# Substitutions in a minibinder against the protease Prp

The target is the ribosomal processing cysteine protease Prp from Dethiosulfovibrio.

Target sequence: MTKVVISRRNGLIYALSVEGHSGYAPSGEDIVCAAVTTLVQALHIGLSDVLGNPVDSCVDQENTKIALEWHGISPEVQAIAATICESFRALAETYPENVQLVEVQEDAS

Starting binder sequence: ESFFERFRRAVENGDYEEALELVIEALREVFGDTPAVRAIKALLEMPKSLEEFIKRQLEFQEIFYNN

This is the structural model for those sequences.
């Protein structure tokens, strides 16, 4: 099961992580894992290369985890982040046994 | 031959366009041929993006497929 965590603060998306393999197919044949890693990269490239918004990335090989965090709050940053978030939501709905989406709100009032 | 073995071979041969097409076909199988998938392909095939994507994608697939 791949766990996708999307973090929000004050209604703004500021971080995304993916952890674990999906278990959809044998190692090396898992197109769901390929889709997950490609979406992470599209987010990273869209924010850093297209918008010029720096992204902090961390790779944890032991836990099979990739985490991205950024600080930009512009509408363009949110549009890219939200597009990727909705793509992961569709993935989790289509492959519910292989992809789990968790959304975290950090702003308790 | 597995998807990852085909991808790794394309990268090792310097066939970055083939490597990208393999990844995009995986997206099409998962999502369908949607405007979103076409937009992602357009982003990734930009000259400044393609090499960065391929190098990082190989690293991520090593982590996710071999661990």
């Amino acid at each position: 099961m791949t766990k996708v965590v999307i973090s929000r603060r004050n209604g703004l998306i500021y971080a995304l992580s993916v952890e674990g393999h999906s278990g959809y197919a044998p190692s090396g044949e898992d197109i769901v894992c390929a889709a997950v890693t490609t979406l992470v990269q599209a987010l990273h490239i869209g924010l850093s290369d297209v918008l010029g918004n720096p992204v902090d990335s961390c790779v944890d090989q032991e836990n099979t985890k990739i985490a991205l965090e950024w600080h930009g709050i512009s509408p363009e940053v949110q549009a890219i982040a939200a597009t990727i978030c909705e793509s992961f939501r569709a993935l989790a709905e289509t492959y519910p046994e292989n992809v789990q989406l968790v959304e975290v709100q950090e702003d308790a009032s | 031959e597995s998807f990852f073995e085909r991808f790794r071979r394309a990268v090792e041969n310097g066939d970055y366009e083939e490597a990208l097409e393999l990844v995009i076909e995986a997206l099409r199988e998962v999502f369908g041929d949607t405007p979103a998938v076409r937009a992602i392909k357009a982003l990734l095939e930009m000259p400044k993006s393609l090499e960065e994507f391929i190098k990082r994608q190989l690293e991520f697939q090593e982590i996710f497929y071999n661990n």

Every structure here, and every rise, fall or standstill in binding, is computed rather than measured.

Trial 1. With the starting design as the reference, predicted affinity decreases following S2R, V30I and R56L. In the binder's opening loop, R2 adds a hydrogen bond to the backbone of target S27. On helix 2, I30 trades target A35 for L91, and on helix 4, L56 keeps target Q41 and reaches H44. Binder F53 loses its backbone hydrogen bond to target Q41, which may contribute, but we cannot single out a substitution.

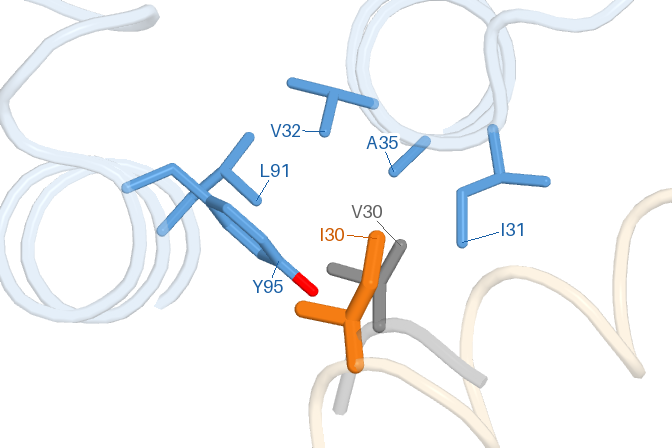
V30I is shown with the old side chain in gray, the new one in orange, and target I31, V32, A35, L91 and Y95 in blue. Dashes in these pictures mark polar contacts in a single prediction; the discussion ignores those that don't recur across predictions.

Trial 2. The predicted effect of L44H, S49I and F60M on affinity is strongly detrimental. Binder L44 on helix 3 and S49 in the next loop only graze the target, whereas F60 on helix 4 rests against target T37, Q41 and I66. The variant cannot be placed reliably, so losing that ring is a plausible but unproven cause.

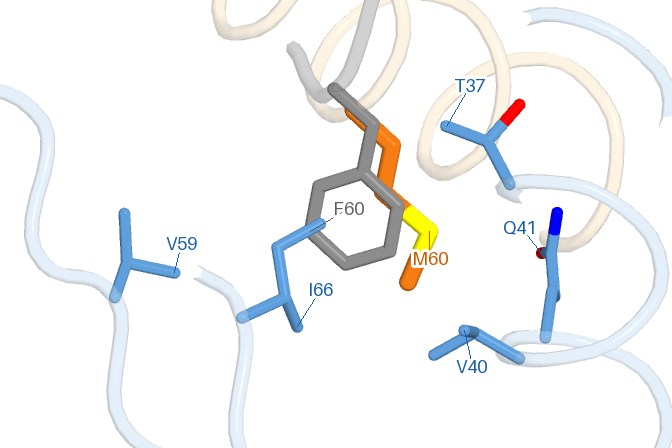
F60M is shown among target T37, V40, Q41, V59 and I66.

Trial 3. Computed affinity following F53L turns out about unchanged. On binder helix 4, the phenylalanine lies against target T38 and Q41. Leucine keeps the Q41 contact and the backbone hydrogen bond to it, and touches target I45 in place of T38. An aromatic ring appears dispensable here, though the reference keeps F53.

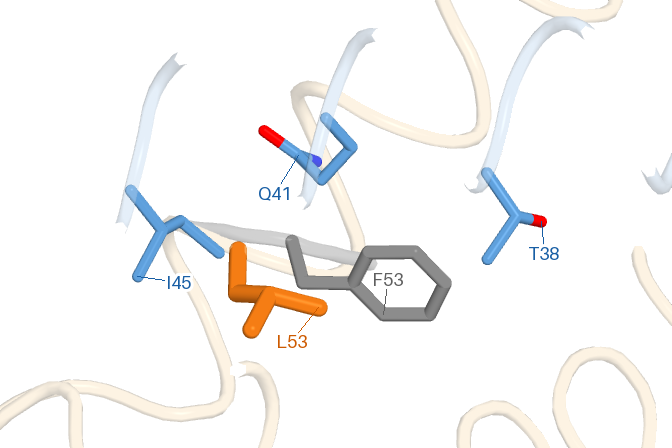
F53L is shown beside target T38, Q41 and I45.

Trial 4. Introduce K48R and what you get is a decline in predicted binding. This binder residue sits in the loop between helices 3 and 4. Lysine and arginine are both positive, and both merely brush target D49, so the contacts do not explain the decline.

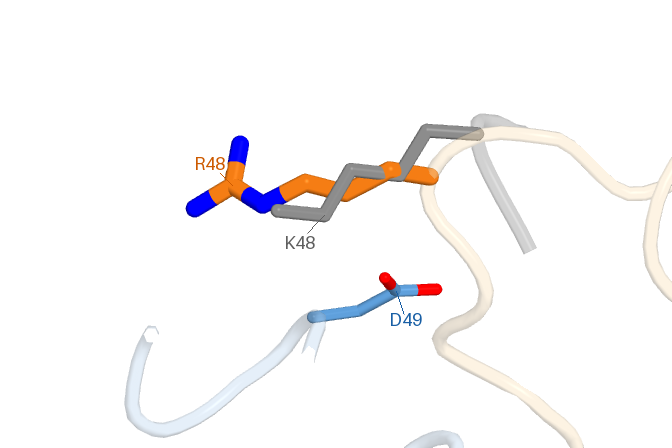
K48R is shown next to target D49.

Trial 5. Following F31R, modelled affinity decreases sharply from the reference. F31, on binder helix 2, nestles against target L39 and L91, and with arginine there, no dependable binding arrangement emerges. This substitution comes alone, and the likely reason for its effect is the cost of pushing a charge into a hydrophobic patch.

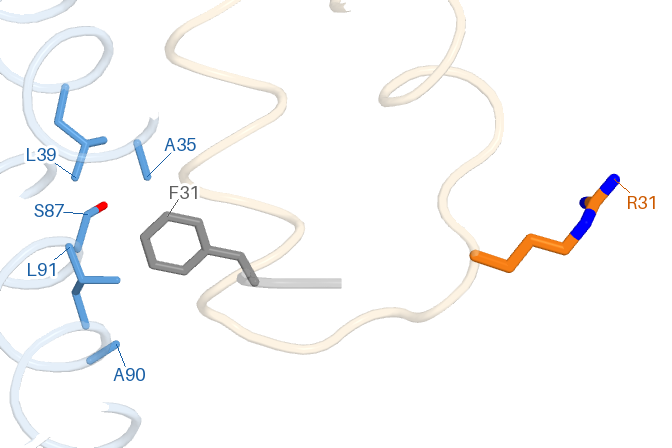
F31R is laid onto the earlier design's pose, near target A35, L39, S87, A90 and L91.

Trial 6. The expected effect of F4Y, K48N and R56Y on affinity is detrimental. In the reference, F4 on helix 1 pairs its backbone with target G28, K48 skims target D49, and R56 leans on target Q41. The substitutions add a hydroxyl at position 4 and remove two positive charges. The variant's placement is uncertain, so we cannot tell which change matters.

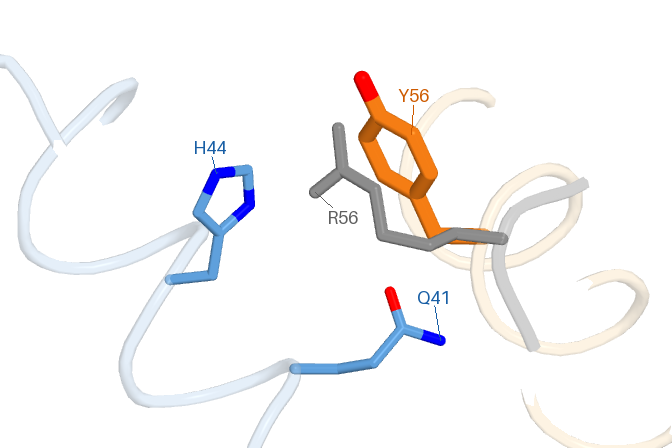
R56Y is shown with target Q41 and H44.

Trial 7. Predicted affinity following L44F, F60S and Y65R turns out far lower. Binder L44 has little contact to lose, but Y65, late in helix 4, lies along target G28, D30 and C33 and hydrogen-bonds to the target backbone. No convincing complex is found. Shrinking binder F60 to serine probably empties the space beside target T37 and I66, and the charge at position 65 may add to the cost.

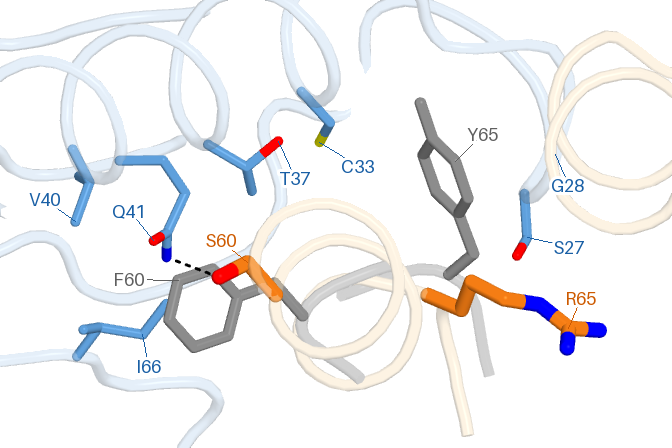
Y65R and F60S are shown with target S27, G28, C33, T37, V40, Q41 and I66.

Trial 8. Introduce Y65M and you get a large improvement in predicted binding. Methionine gives up tyrosine's hydrogen bonds to the backbone of target D30 and A34. It keeps the backbone bond to target S27, adds a backbone pairing with G28, and fits against G28, D30 and A34. Nearby, binder F60 reaches target V59, and binder F64 reaches target K65. A slimmer, flexible side chain may let this end of the helix settle better. This variant becomes the reference.

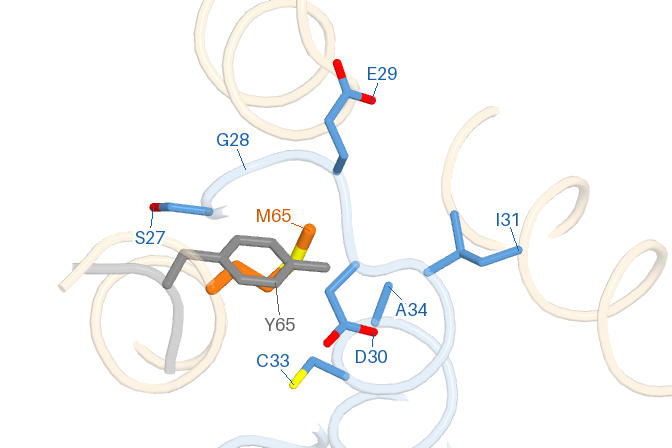
Y65M is shown along target S27 through I31, with C33 and A34.

Trial 9. Following F53M, computed affinity is roughly maintained relative to the reference. Methionine preserves the backbone hydrogen bond to target Q41 and the packing against Q41 and I45, while letting go of T38. As with leucine, another sizeable hydrophobic side chain seems to suffice. The substitution is not carried forward.

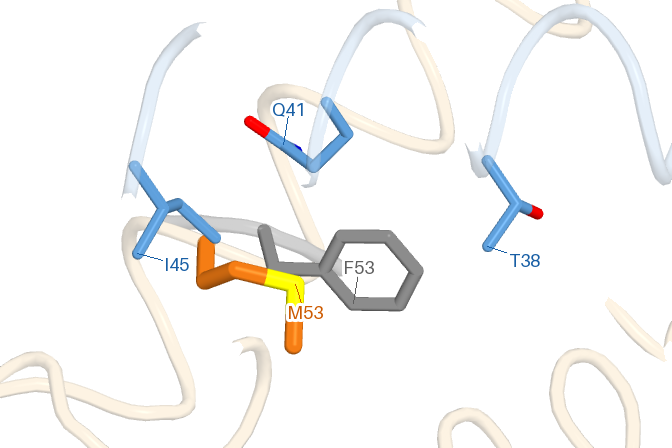
F53M is shown beside target T38, Q41 and I45.

Trial 10. The modelled effect of A26Y, Q57R and M65L on affinity is severely detrimental. In the reference, little A26 on helix 2 touches target I31, Q57 on helix 4 hydrogen-bonds to target T37, T38 and Q41, and M65 meets the target loop around G28. The variant has no trustworthy placement. Crowding by tyrosine, disrupted hydrogen bonds and leucine's branched shape are all possible causes.

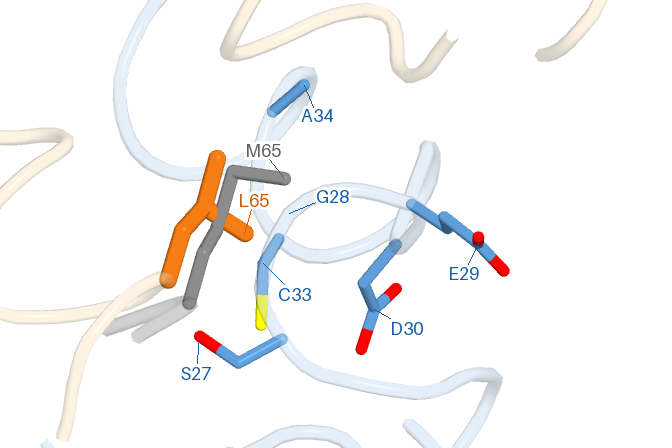
M65L is shown with target S27, G28, E29, D30, C33 and A34.

Trial 11. Expected affinity following I40V, Q61E and F64I turns out much lower. On binder helix 3, the shorter V40 nearly loses touch with target A42. On helix 4, E61 brings a charge close to target A34 and T37, with contact as faint as before. Binder I64 keeps target C33, T37, T64 and I66 but loses V18, G20 and K65. Thinner packing or the new charge could be responsible.

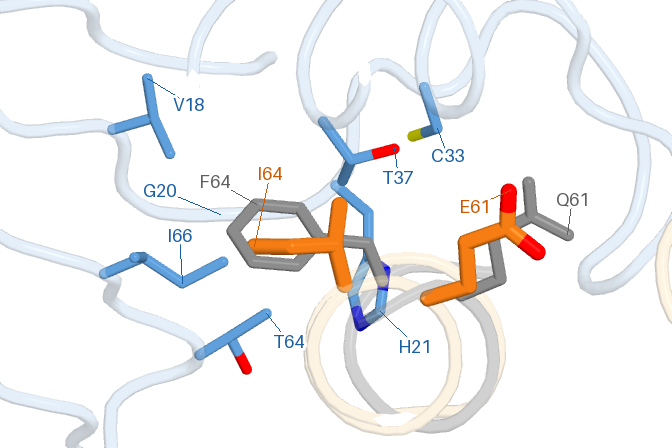
F64I and Q61E are shown with target V18, G20, H21, C33, T37, T64 and I66.

Trial 12. Introduce V23I, P47A and F64L and what you get is an improvement in computed binding. On binder helix 2, I23 stays on target T38, and in the loop after helix 3, A47 meets target I45, where proline had no steady contact. Binder L64 retains target V18, T64 and I66 but sheds G20, C33, T37 and K65. The gain may therefore come from the other substitutions, though none is isolated. All three enter the reference.

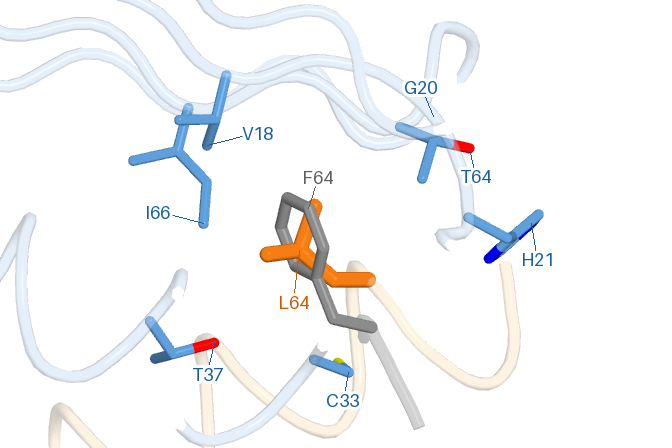
F64L is shown among target V18, G20, H21, C33, T37, T64 and I66.

Trial 13. Following F31W, L44E and R56L, predicted affinity falls far below that of the reference. There, binder F31 fits among target L39, S87, A90 and L91, binder L44 touches target A42, and binder R56 hydrogen-bonds to target Q41. The variant finds no reliable position. Tryptophan may be too bulky, glutamate may suit a nonpolar contact poorly, and leucine's side chain cannot hydrogen-bond, but we cannot separate these effects.

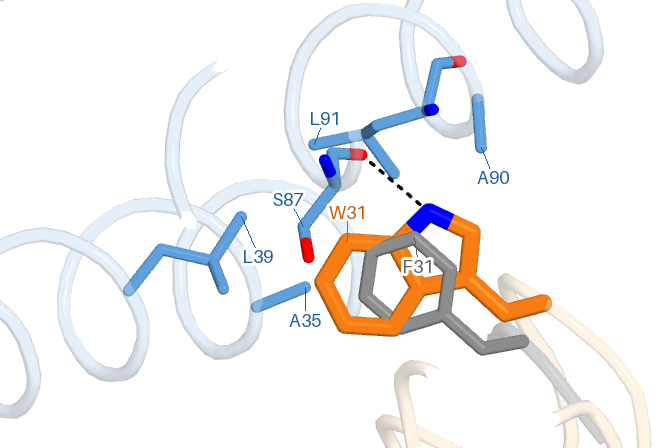
F31W is shown near target A35, L39, S87, A90 and L91.

Trial 14. The computed effect of A36I, A39L and L64F on affinity is beneficial. On binder helix 3, I36 grazes target S87, as alanine did, and now A90, while L39 just reaches target T83. The restored F64 regains target G20, C33, T37 and K65 and adds E19, and binder Q57 gains hydrogen bonds to target T37 and Q41. Fuller packing by the ring is a reasonable explanation, though the helix 3 substitutions may contribute. This variant becomes the reference.

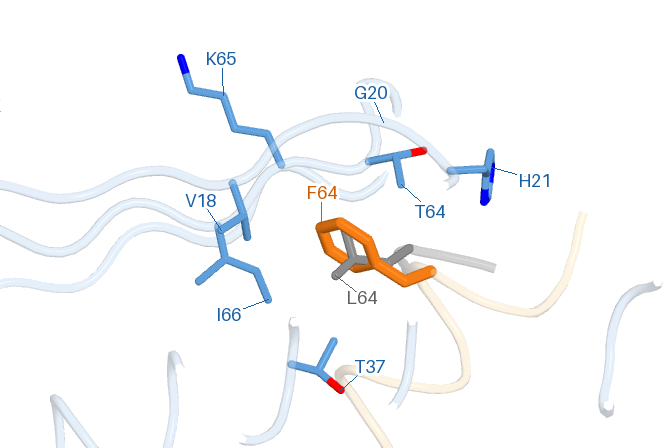
L64F is shown among target V18, G20, H21, T37, T64, K65 and I66.

Trial 15. Modelled affinity following S2Y, I23Y and K48H turns out far lower. Binder Y2 keeps target E29 but loses G28, and binder Y23 shifts from target T38 to A34. Binder H48 adds a hydrogen bond to the backbone of target D49. Elsewhere, binder A26, L43 and L44 lose target I31, A42 and T38, respectively, which suggests that added bulk, perhaps at position 23, unseats helices 2 and 3.

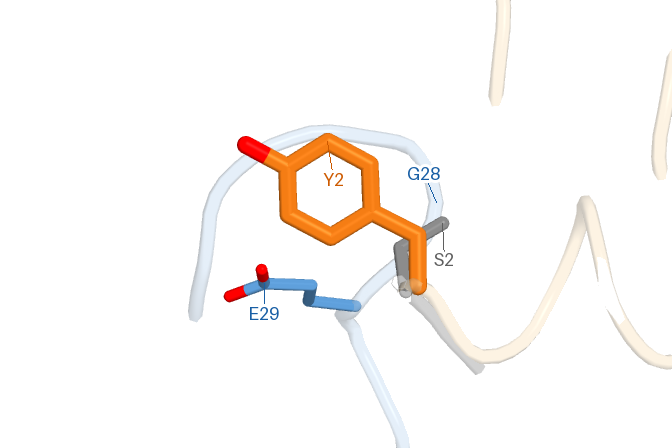
S2Y is shown beside target G28 and E29.

Trial 16. Introduce F3K, F31R and R56E and you get a steep decline in predicted binding. In the reference, F3 on helix 1 covers target A34 and pairs its backbone with G28, while F31 meets target L91 and R56 meets target Q41. Both rings give way to charges, the charge at position 56 reverses, and no credible complex results. F31R was very damaging alone in trial 5 and may be enough to explain this.

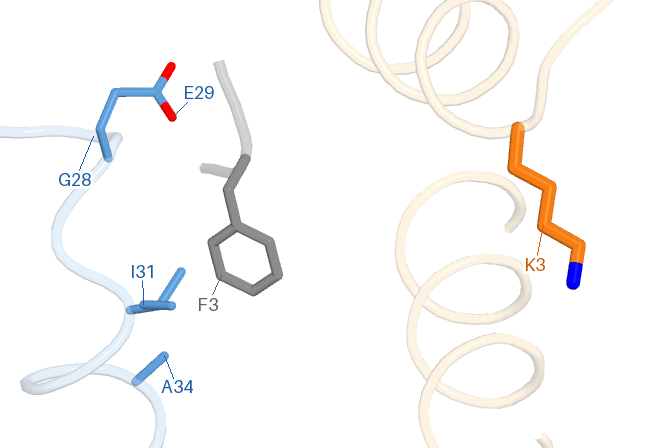
F3K is laid onto the earlier design's pose, near target G28, E29, I31 and A34.

The best design overall comes from trial 14. It carries V23I, A36I, A39L, P47A and Y65M, with phenylalanine back at position 64. Its interface is modelled with confidence, and its predicted binding is far better than that of the start.

Final binder sequence: ESFFERFRRAVENGDYEEALELIIEALREVFGDTPIVRLIKALLEMAKSLEEFIKRQLEFQEIFMNN

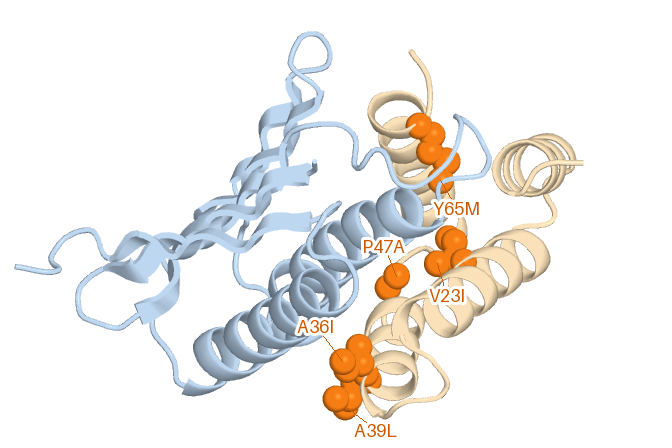
The whole final complex is shown with the target in pale blue, the binder in pale orange, and side chains that differ from the start as orange spheres.

So what does this target want from a binder? The predictions favor a largely hydrophobic face around the target helix that runs from I31 to V50. On binder helix 4, that means phenylalanines at 60 and 64 against target T37 and I66, with Q57 supplying hydrogen bonds, although leucine at 64 also appears in an improved variant. The clearest preference is for flexible methionine over tyrosine at binder position 65. Position 53 is more permissive, accepting phenylalanine, leucine or methionine.

Elsewhere, the predictions favor binder F31 against target L91, the backbone of binder F3 and F4 paired with target G28, and aliphatic side chains at binder positions 23, 40 and 44. They argue against arginine at 31 and, less strongly, at 48. On the weaker evidence of combined substitutions, they also discourage bulky rings at 23 and 26, smaller side chains at 60, and new charges on the nonpolar face.